# Fitting a nanobody to an immunity protein 35 domain

A surface that mixes acidic side chains with exposed hydrophobic ones poses two problems at once: a binder must cover the nonpolar patches while leaving each carboxylate with water or a polar partner. The site on this target, an immunity protein 35 domain-containing protein from Alteromonadales, was such a surface.

Target sequence: MKINAERAFKILGDELDKLSKESGCELGVIYEDTIQTKDGWIFFYNSSEFLITGDPMDSLAGNGPVFISREGDVKVLDSGRDWEEQL

Starting nanobody: QVQLQESGGGLVQAGGSLRLSCAASGRTISDYNMGWFRKAPGKEREFVAAILRTGGKTYYADSVKGRFAFSRDNAKNTVYLQMNSLKPEDTAVYYCVAVWYGISGGRLPENYSYWGQGTQVTVSS

Computed backbone of the complex, before any changes:
């Protein structure tokens, strides 16, 4: 069953909460960088503090994007490779 | 899906205080980062304050830091902006906003931001 964007954002939120617990900082979506493909969505994120402050000292490293398929599957991508090569 | 209604604006003398409220319906505010923006005549809409969904951390524009305090009451589905030591430069329409996962100090995306209709704050000298 295919999901819509609202459902995808909810699934993304659950994934970001998991990543946030592992990293110890709150995470937020860089909405203007979101890529919609025929197979789903690619969401880019950073720390919530960086999104508000813009201070490079608050920016995360190694925070690869999250792909969510139209079937609702989640794949956390590697930041060191092009996303096209990982899907 | 979330509907926001601001209240508490009005006319106040410089040095005075006002408390803005933003009541939400349709969805619980616990799922959103909440913010306040303001629009003065002849100026672009500007960031005032944010309160994060988790942890409750608050952030403020430099122009209001130390004078404004943002709080969230999830049980009442309402957020508040306490505005102290008001200046004529604070005169604006104040907008409450709810954003799914991520709020920035700049322009917010239309598709992920839910805005109230605004409340006028006028600070006389």

All structures and binding effects described here were predicted by computation, and none was measured. Numbering runs sequentially along each chain and follows no antibody scheme.

In the starting model, the binder's CDR3 loop lay against target F9, G13, Y31 and I52 and hydrogen-bonded to the backbone of target strand residue V29. CDR2 faced target D17, E26 and E49, while CDR1 reached target E6. Each step mutated the running best, which was replaced only by a superior variant.

## Step 1: W100S, G105I and P109L

Together, W100S, G105I and P109L were predicted to diminish binding. Binder W100 had rested against target E6 and F9, and binder P109 against target Y31, while G105 only grazed the target. The variant could not be placed reliably. Losing the broad indole ring was a plausible cost, but no mutation was isolated.

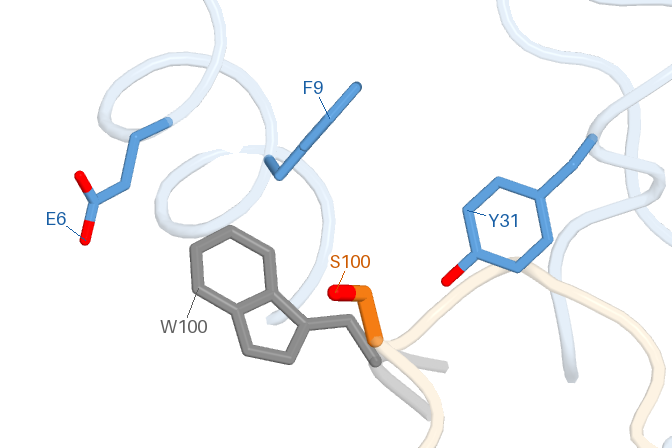
W100S overlaid on the earlier pose, with the old side chain gray, the new one orange, and target E6, F9 and Y31 blue. These views use one predicted model apiece and draw its polar contacts as dashes; a bond that most other predictions lack is treated as absent in the text.

## Step 2: G102N

The single mutation G102N was inferior by the score. The binder's glycine had lightly touched target G28, V29 and Y31, and asparagine gave no dependable model. Glycine fits tight spaces and allows unusual backbone angles, and either property may have mattered beside the target strand.

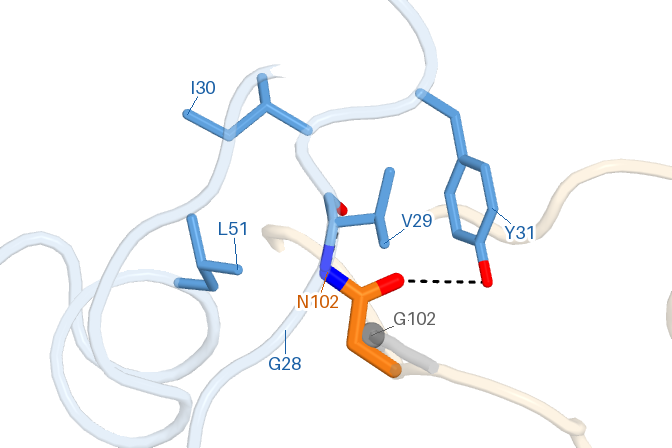
G102N with target G28, V29, I30, Y31 and L51.

## Step 3: N33S

N33S, in CDR1, was predicted to boost binding and became the running best. Asparagine had scarcely met target E26, whereas serine hydrogen-bonded to it, perhaps because the shorter side chain positioned its donor better. Binder R53 and T54 added backbone hydrogen bonds to the same glutamate, and binder Y101 bonded to target D17, although binder V99 lost contact with target Y31.

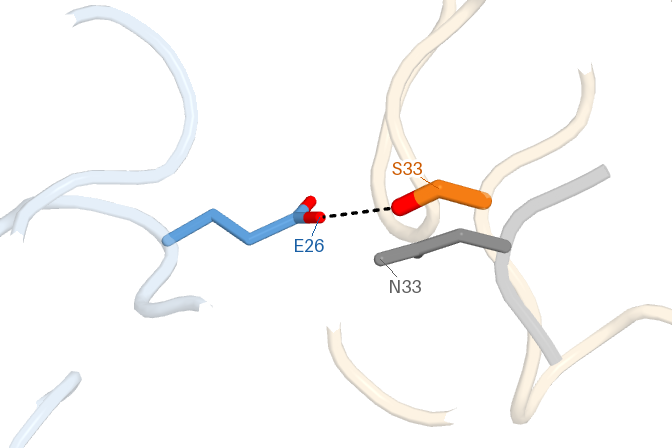
N33S beside target E26.

## Step 4: R27N, R53Y and W100R

The combination of R27N, R53Y and W100R was superior by the score, and all three were carried forward. Like the tryptophan, binder R100 lay against target F9 and made a backbone hydrogen bond to target Y31. It also formed a salt bridge with target E6, despite the like charge of target K10 nearby. Arginine's nonpolar stem and charged tip probably suited this pairing of ring and acid.

Binder Y53 exchanged a salt bridge to target D17 and a backbone bond to target E26 for a hydrogen bond to the target L27 backbone. Binder position 27, by then without a steady partner, gained only a faint contact with target E6. The bonds recently gained by binder S33, T54 and Y101 disappeared, while binder V99 returned to target Y31 and Y101 engaged target F9. No single mutation could be credited.

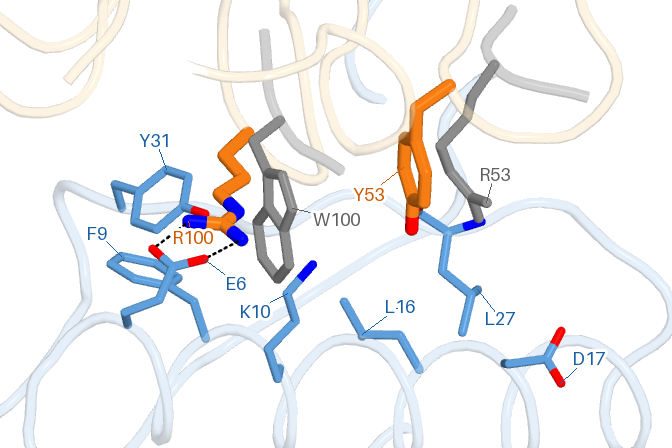
W100R and R53Y with target E6, F9, K10, D17, L27 and Y31.

## Step 5: D31S, Y101N and G105R

D31S, Y101N and G105R were predicted to diminish binding greatly. Binder Y101 had spread across target helix residues F9, L12, G13 and L16. Asparagine kept the hydrogen bonds but packed only against target L16 and V29. Salt bridges from binder D31 to target K10 and from binder R100 to target E6 also vanished. These losses apparently outweighed new contacts between binder R105 and target I52.

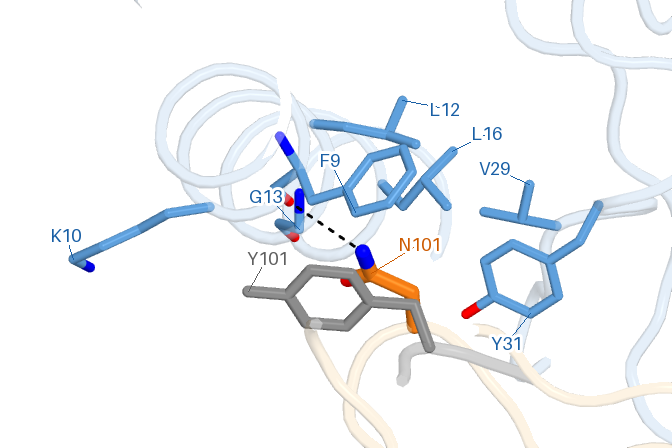
Y101N among target F9, L12, G13, L16 and V29.

## Step 6: L52Y, Y59H and Y101F

With L52Y, Y59H and Y101F, the variant was far inferior by the score and had no trustworthy pose. Binder L52 had fitted against target E26 and S48, and binder Y59 had hydrogen-bonded to target E49 while covering target I52. Crowding at 52, shorter reach at 59 or the missing hydroxyl at 101 could each have contributed.

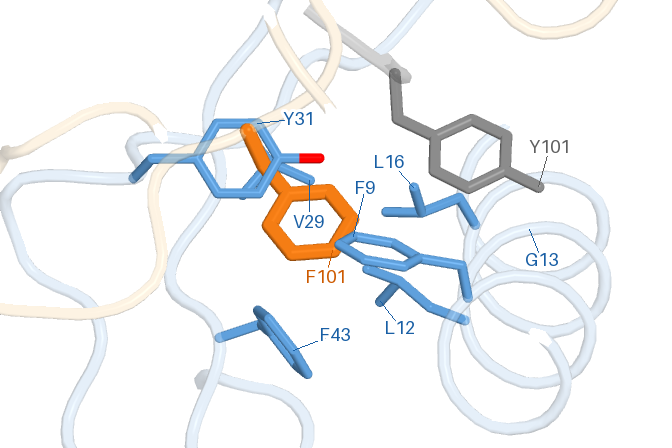
Y101F overlaid on the earlier pose, near target F9, L12, L16 and F43.

## Step 7: R100S and Y112F

Pairing R100S with Y112F was predicted to diminish binding sharply. No reliable complex emerged, but serine would be too short to replace arginine at target E6 and F9. Binder Y112 had leaned on target F9 and Y31, and because phenylalanine retained that ring, it seemed the milder change.

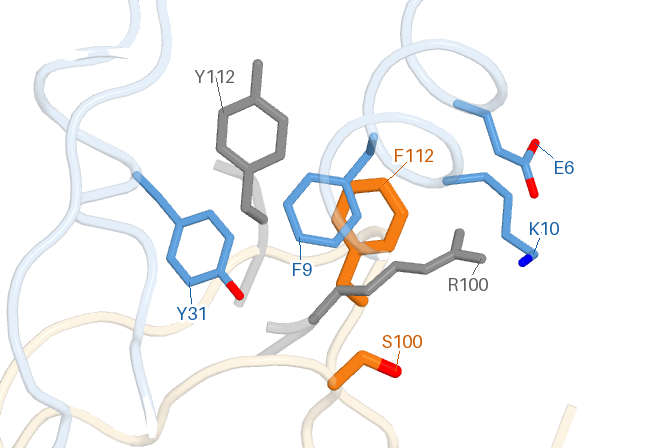
R100S and Y112F with target E6, F9, K10 and Y31.

## Step 8: P109G

On its own, P109G was far inferior by the score. The binder's proline had sat against target Y31, and the variant's placement was uncertain. Glycine left no side chain to meet that ring and may also have loosened CDR3.

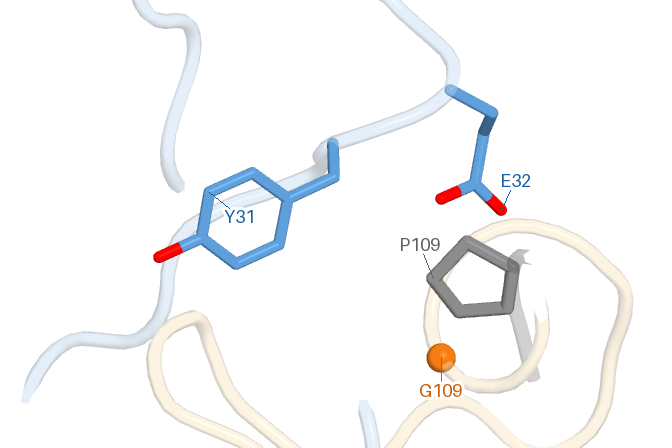
P109G overlaid on the earlier pose, beside target Y31 and E32.

## Step 9: R100Q, G102P and Y112I

R100Q, G102P and Y112I were jointly predicted to diminish binding severely. They removed the charge facing target E6, constrained the backbone beside target G28 and V29, and took away a ring that had met target F9 and Y31. Without a credible pose, these possible costs could not be separated.

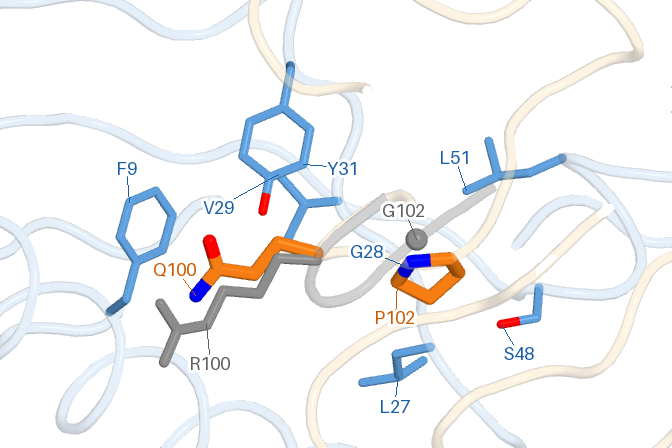
R100Q and G102P overlaid on the earlier pose, with target F9, G28, V29 and Y31.

## Step 10: G105L, P109M and Y112M

By the score, G105L, P109M and Y112M made a much inferior design. Binder L105 kept the backbone hydrogen bond to target L51 and added packing against target I52. However, binder M109 met target E32 instead of Y31, binder M112 no longer reached target F9, and binder Y101 lost target L12. Poorer coverage of the target's aromatic pair was a likely cause.

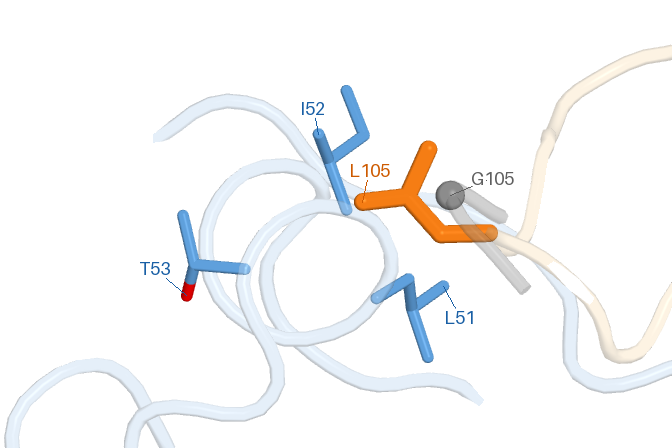
G105L beside target L51, I52 and T53.

## Step 11: T54R and V99Y

Introducing T54R and V99Y was predicted to diminish binding greatly. Binder T54 had hydrogen-bonded to target E26, and binder V99 had touched target Y31. Arginine near an acid and tyrosine near a ring looked compatible, but both were much larger than the residues they replaced. Crowding remained a conjecture, since no dependable pose was found.

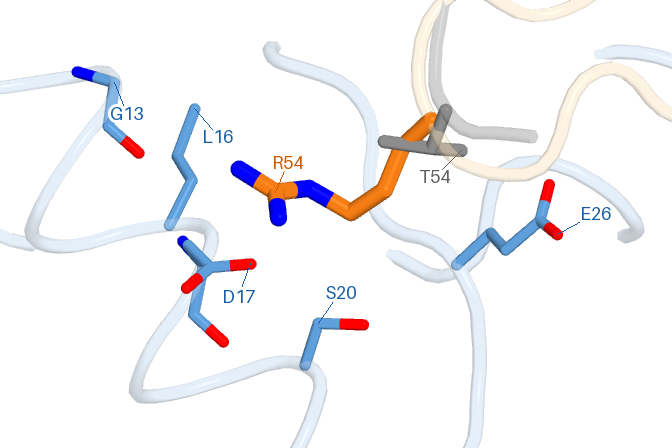
T54R overlaid on the earlier pose, near target D17, S20 and E26.

## Step 12: T54K, G102V and S104I

The variant carrying T54K, G102V and S104I was far inferior by the score and could not be positioned with confidence. Binder T54 and S104 had hydrogen-bonded to target E26 and the target L51 backbone, respectively. Both lost their hydroxyls, while valine added a branch beside the target strand, so several explanations were possible.

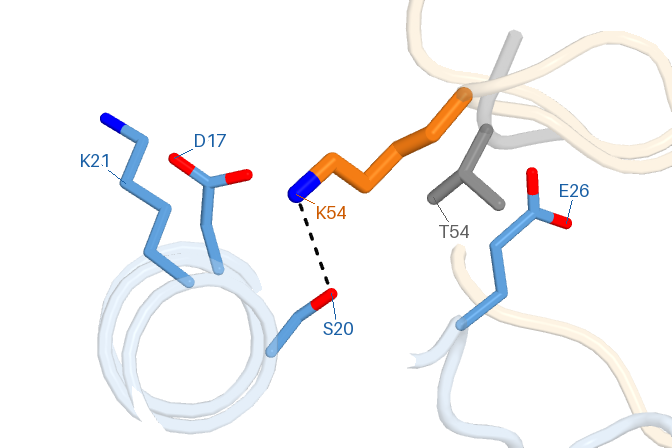
T54K with target D17, S20, K21 and E26.

## Step 13: R100L

R100L alone was predicted to diminish binding steeply, and it left the pose unresolved. Leucine could not inherit arginine's salt bridge to target E6, nor offer target F9 the broad face that tryptophan once had. Hydrophobicity by itself appeared insufficient here.

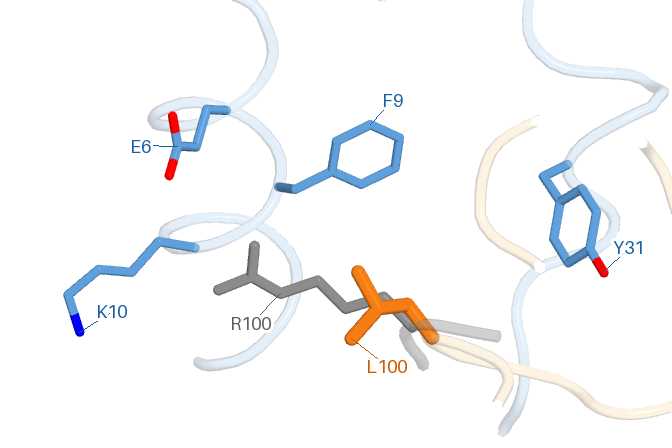
R100L facing target E6, F9, K10 and Y31.

## Step 14: R100Q

Tested singly, R100Q was far inferior by the score. Glutamine preserved the backbone hydrogen bond to target Y31 but lost both the salt bridge to target E6 and the packing against target F9. Binder Y101 also lost target L12. Relieving repulsion from target K10 apparently did not compensate.

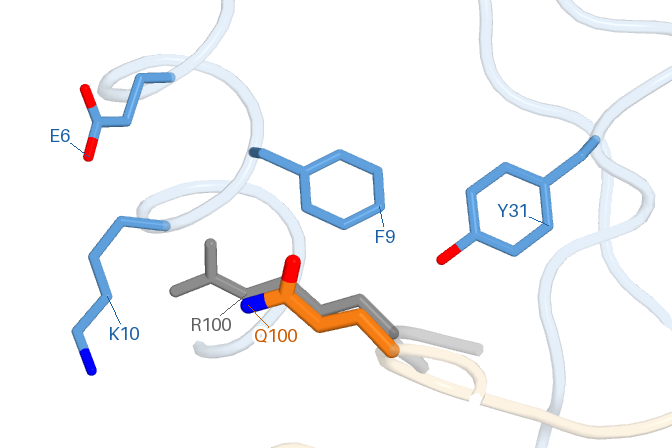
R100Q with target E6, F9, K10 and Y31.

## Step 15: K57D, Y59R and G102L

K57D, Y59R and G102L were predicted to diminish binding by a wide margin, and no convincing complex resulted. Binder K57 had paired with target E49, which aspartate would be expected to repel. Binder position 59 lost the ring that had covered target E49 and I52, and leucine at 102 may have crowded the target strand.

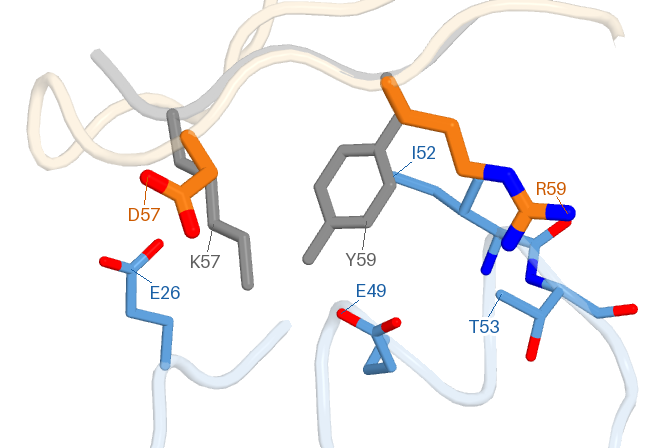
Y59R and K57D overlaid on the earlier pose, with target E26, E49 and I52.

## Step 16: Y53R, G55K and I103F

Combining Y53R, G55K and I103F gave a design far inferior by the score. Binder R53 regained target D17 and E26 in place of L27, while binder K55 found no steady partner. Binder F103 still touched target I52 and added a backbone bond to target S48. However, the pose shifted, breaking the hydrogen bond, packing and salt bridge that binder T54, V99 and R100 had made with target E26, Y31 and E6, respectively. The local gains seemed to cost the wider fit.

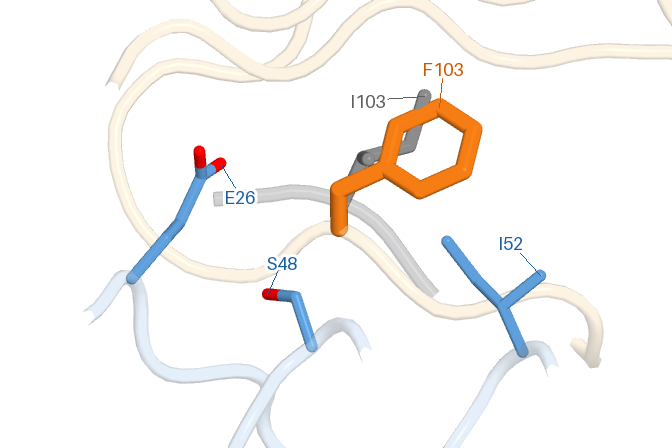
I103F near target E26, S48 and I52, with the old binder overlaid on the new pose.

## Step 17: T54S and G102L

T54S with G102L was predicted to diminish binding greatly, and the binder's placement was unreliable. Serine retained a hydroxyl for target E26 but lacked threonine's methyl group. Leucine beside target G28 and V29 was the likelier problem, given step 2, although it was not tested alone.

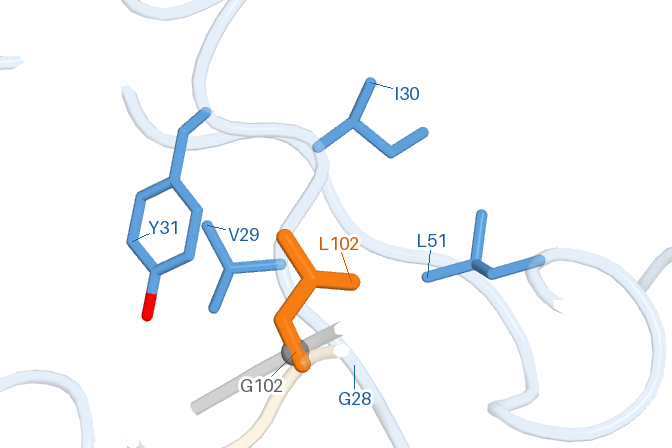
G102L with target G28, V29, I30, Y31 and L51.

## Step 18: K57Y and V99F

By the score, the K57Y and V99F variant was much inferior. Tyrosine removed the charge paired with target E49, and phenylalanine may have overfilled valine's space against target Y31. No reliable structure was available to test either inference.

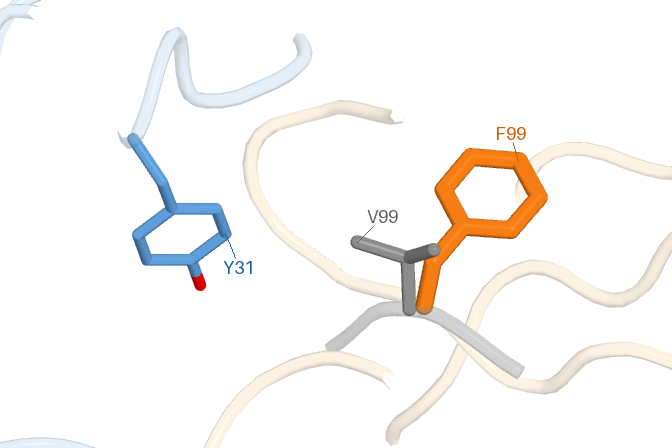
V99F overlaid on the earlier pose, beside target Y31.

## Step 19: G105I and P109S

Together, G105I and P109S were predicted to boost binding, and both were kept. Binder I105 preserved the backbone bond to target L51 and added nonpolar contact with target I52. Binder S109 still met target Y31, so proline was not essential. Binder R107 gained a salt bridge to target D33, and binder S104 traded its hydrogen bond to target L51 for packing, while binder F47 and I103 withdrew from target I52.

G105I had also appeared in step 1, and other residues at 105 had reached target I52 in inferior variants, so any benefit probably depended on the accompanying mutations.

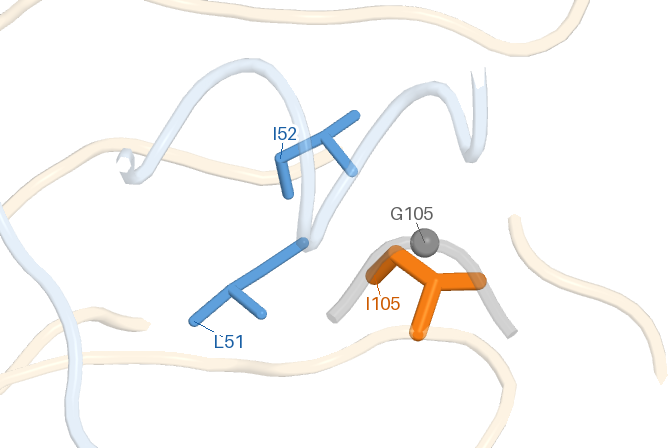
G105I beside target L51 and I52.

## The resulting design

The overall best carried R27N, N33S, R53Y, W100R, G105I and P109S. It was far superior to the start by the score, and its interface was modelled with confidence.

Final sequence: QVQLQESGGGLVQAGGSLRLSCAASGNTISDYSMGWFRKAPGKEREFVAAILYTGGKTYYADSVKGRFAFSRDNAKNTVYLQMNSLKPEDTAVYYCVAVRYGISIGRLSENYSYWGQGTQVTVSS

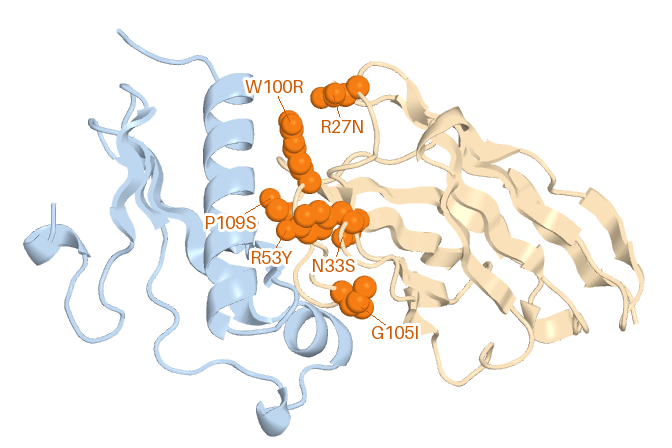
The final complex, with the target pale blue, the binder pale orange and side chains that differ from the start as orange spheres.

## What this target wants from a binder

The predictions favored a CDR3 that covered the target's nonpolar surface while pairing with its backbone at V29 and L51. Binder position 100 did best with arginine, reaching target E6 and F9. Tyrosines at binder 101 and 112 covered the target helix and its F9 and Y31 rings, although neither was mutated alone. Binder 102 favored glycine, and 109 a compact side chain touching target Y31. Valine at binder 99 and isoleucine at 105 completed the packing.

Around this core, the models favored polar partners for the target's acids: binder T54 for E26, K57 and Y59 for E49, and R107 for E32 and D33. Serine was preferred to asparagine at binder 33, though its hydrogen bond did not persist.

The clearest changes to avoid were leucine or glutamine at binder 100, a side chain at 102 and glycine at 109. Combined mutations also argued, less directly, against extra bulk at binder 54 or 99 and against removing the positive charge at 57.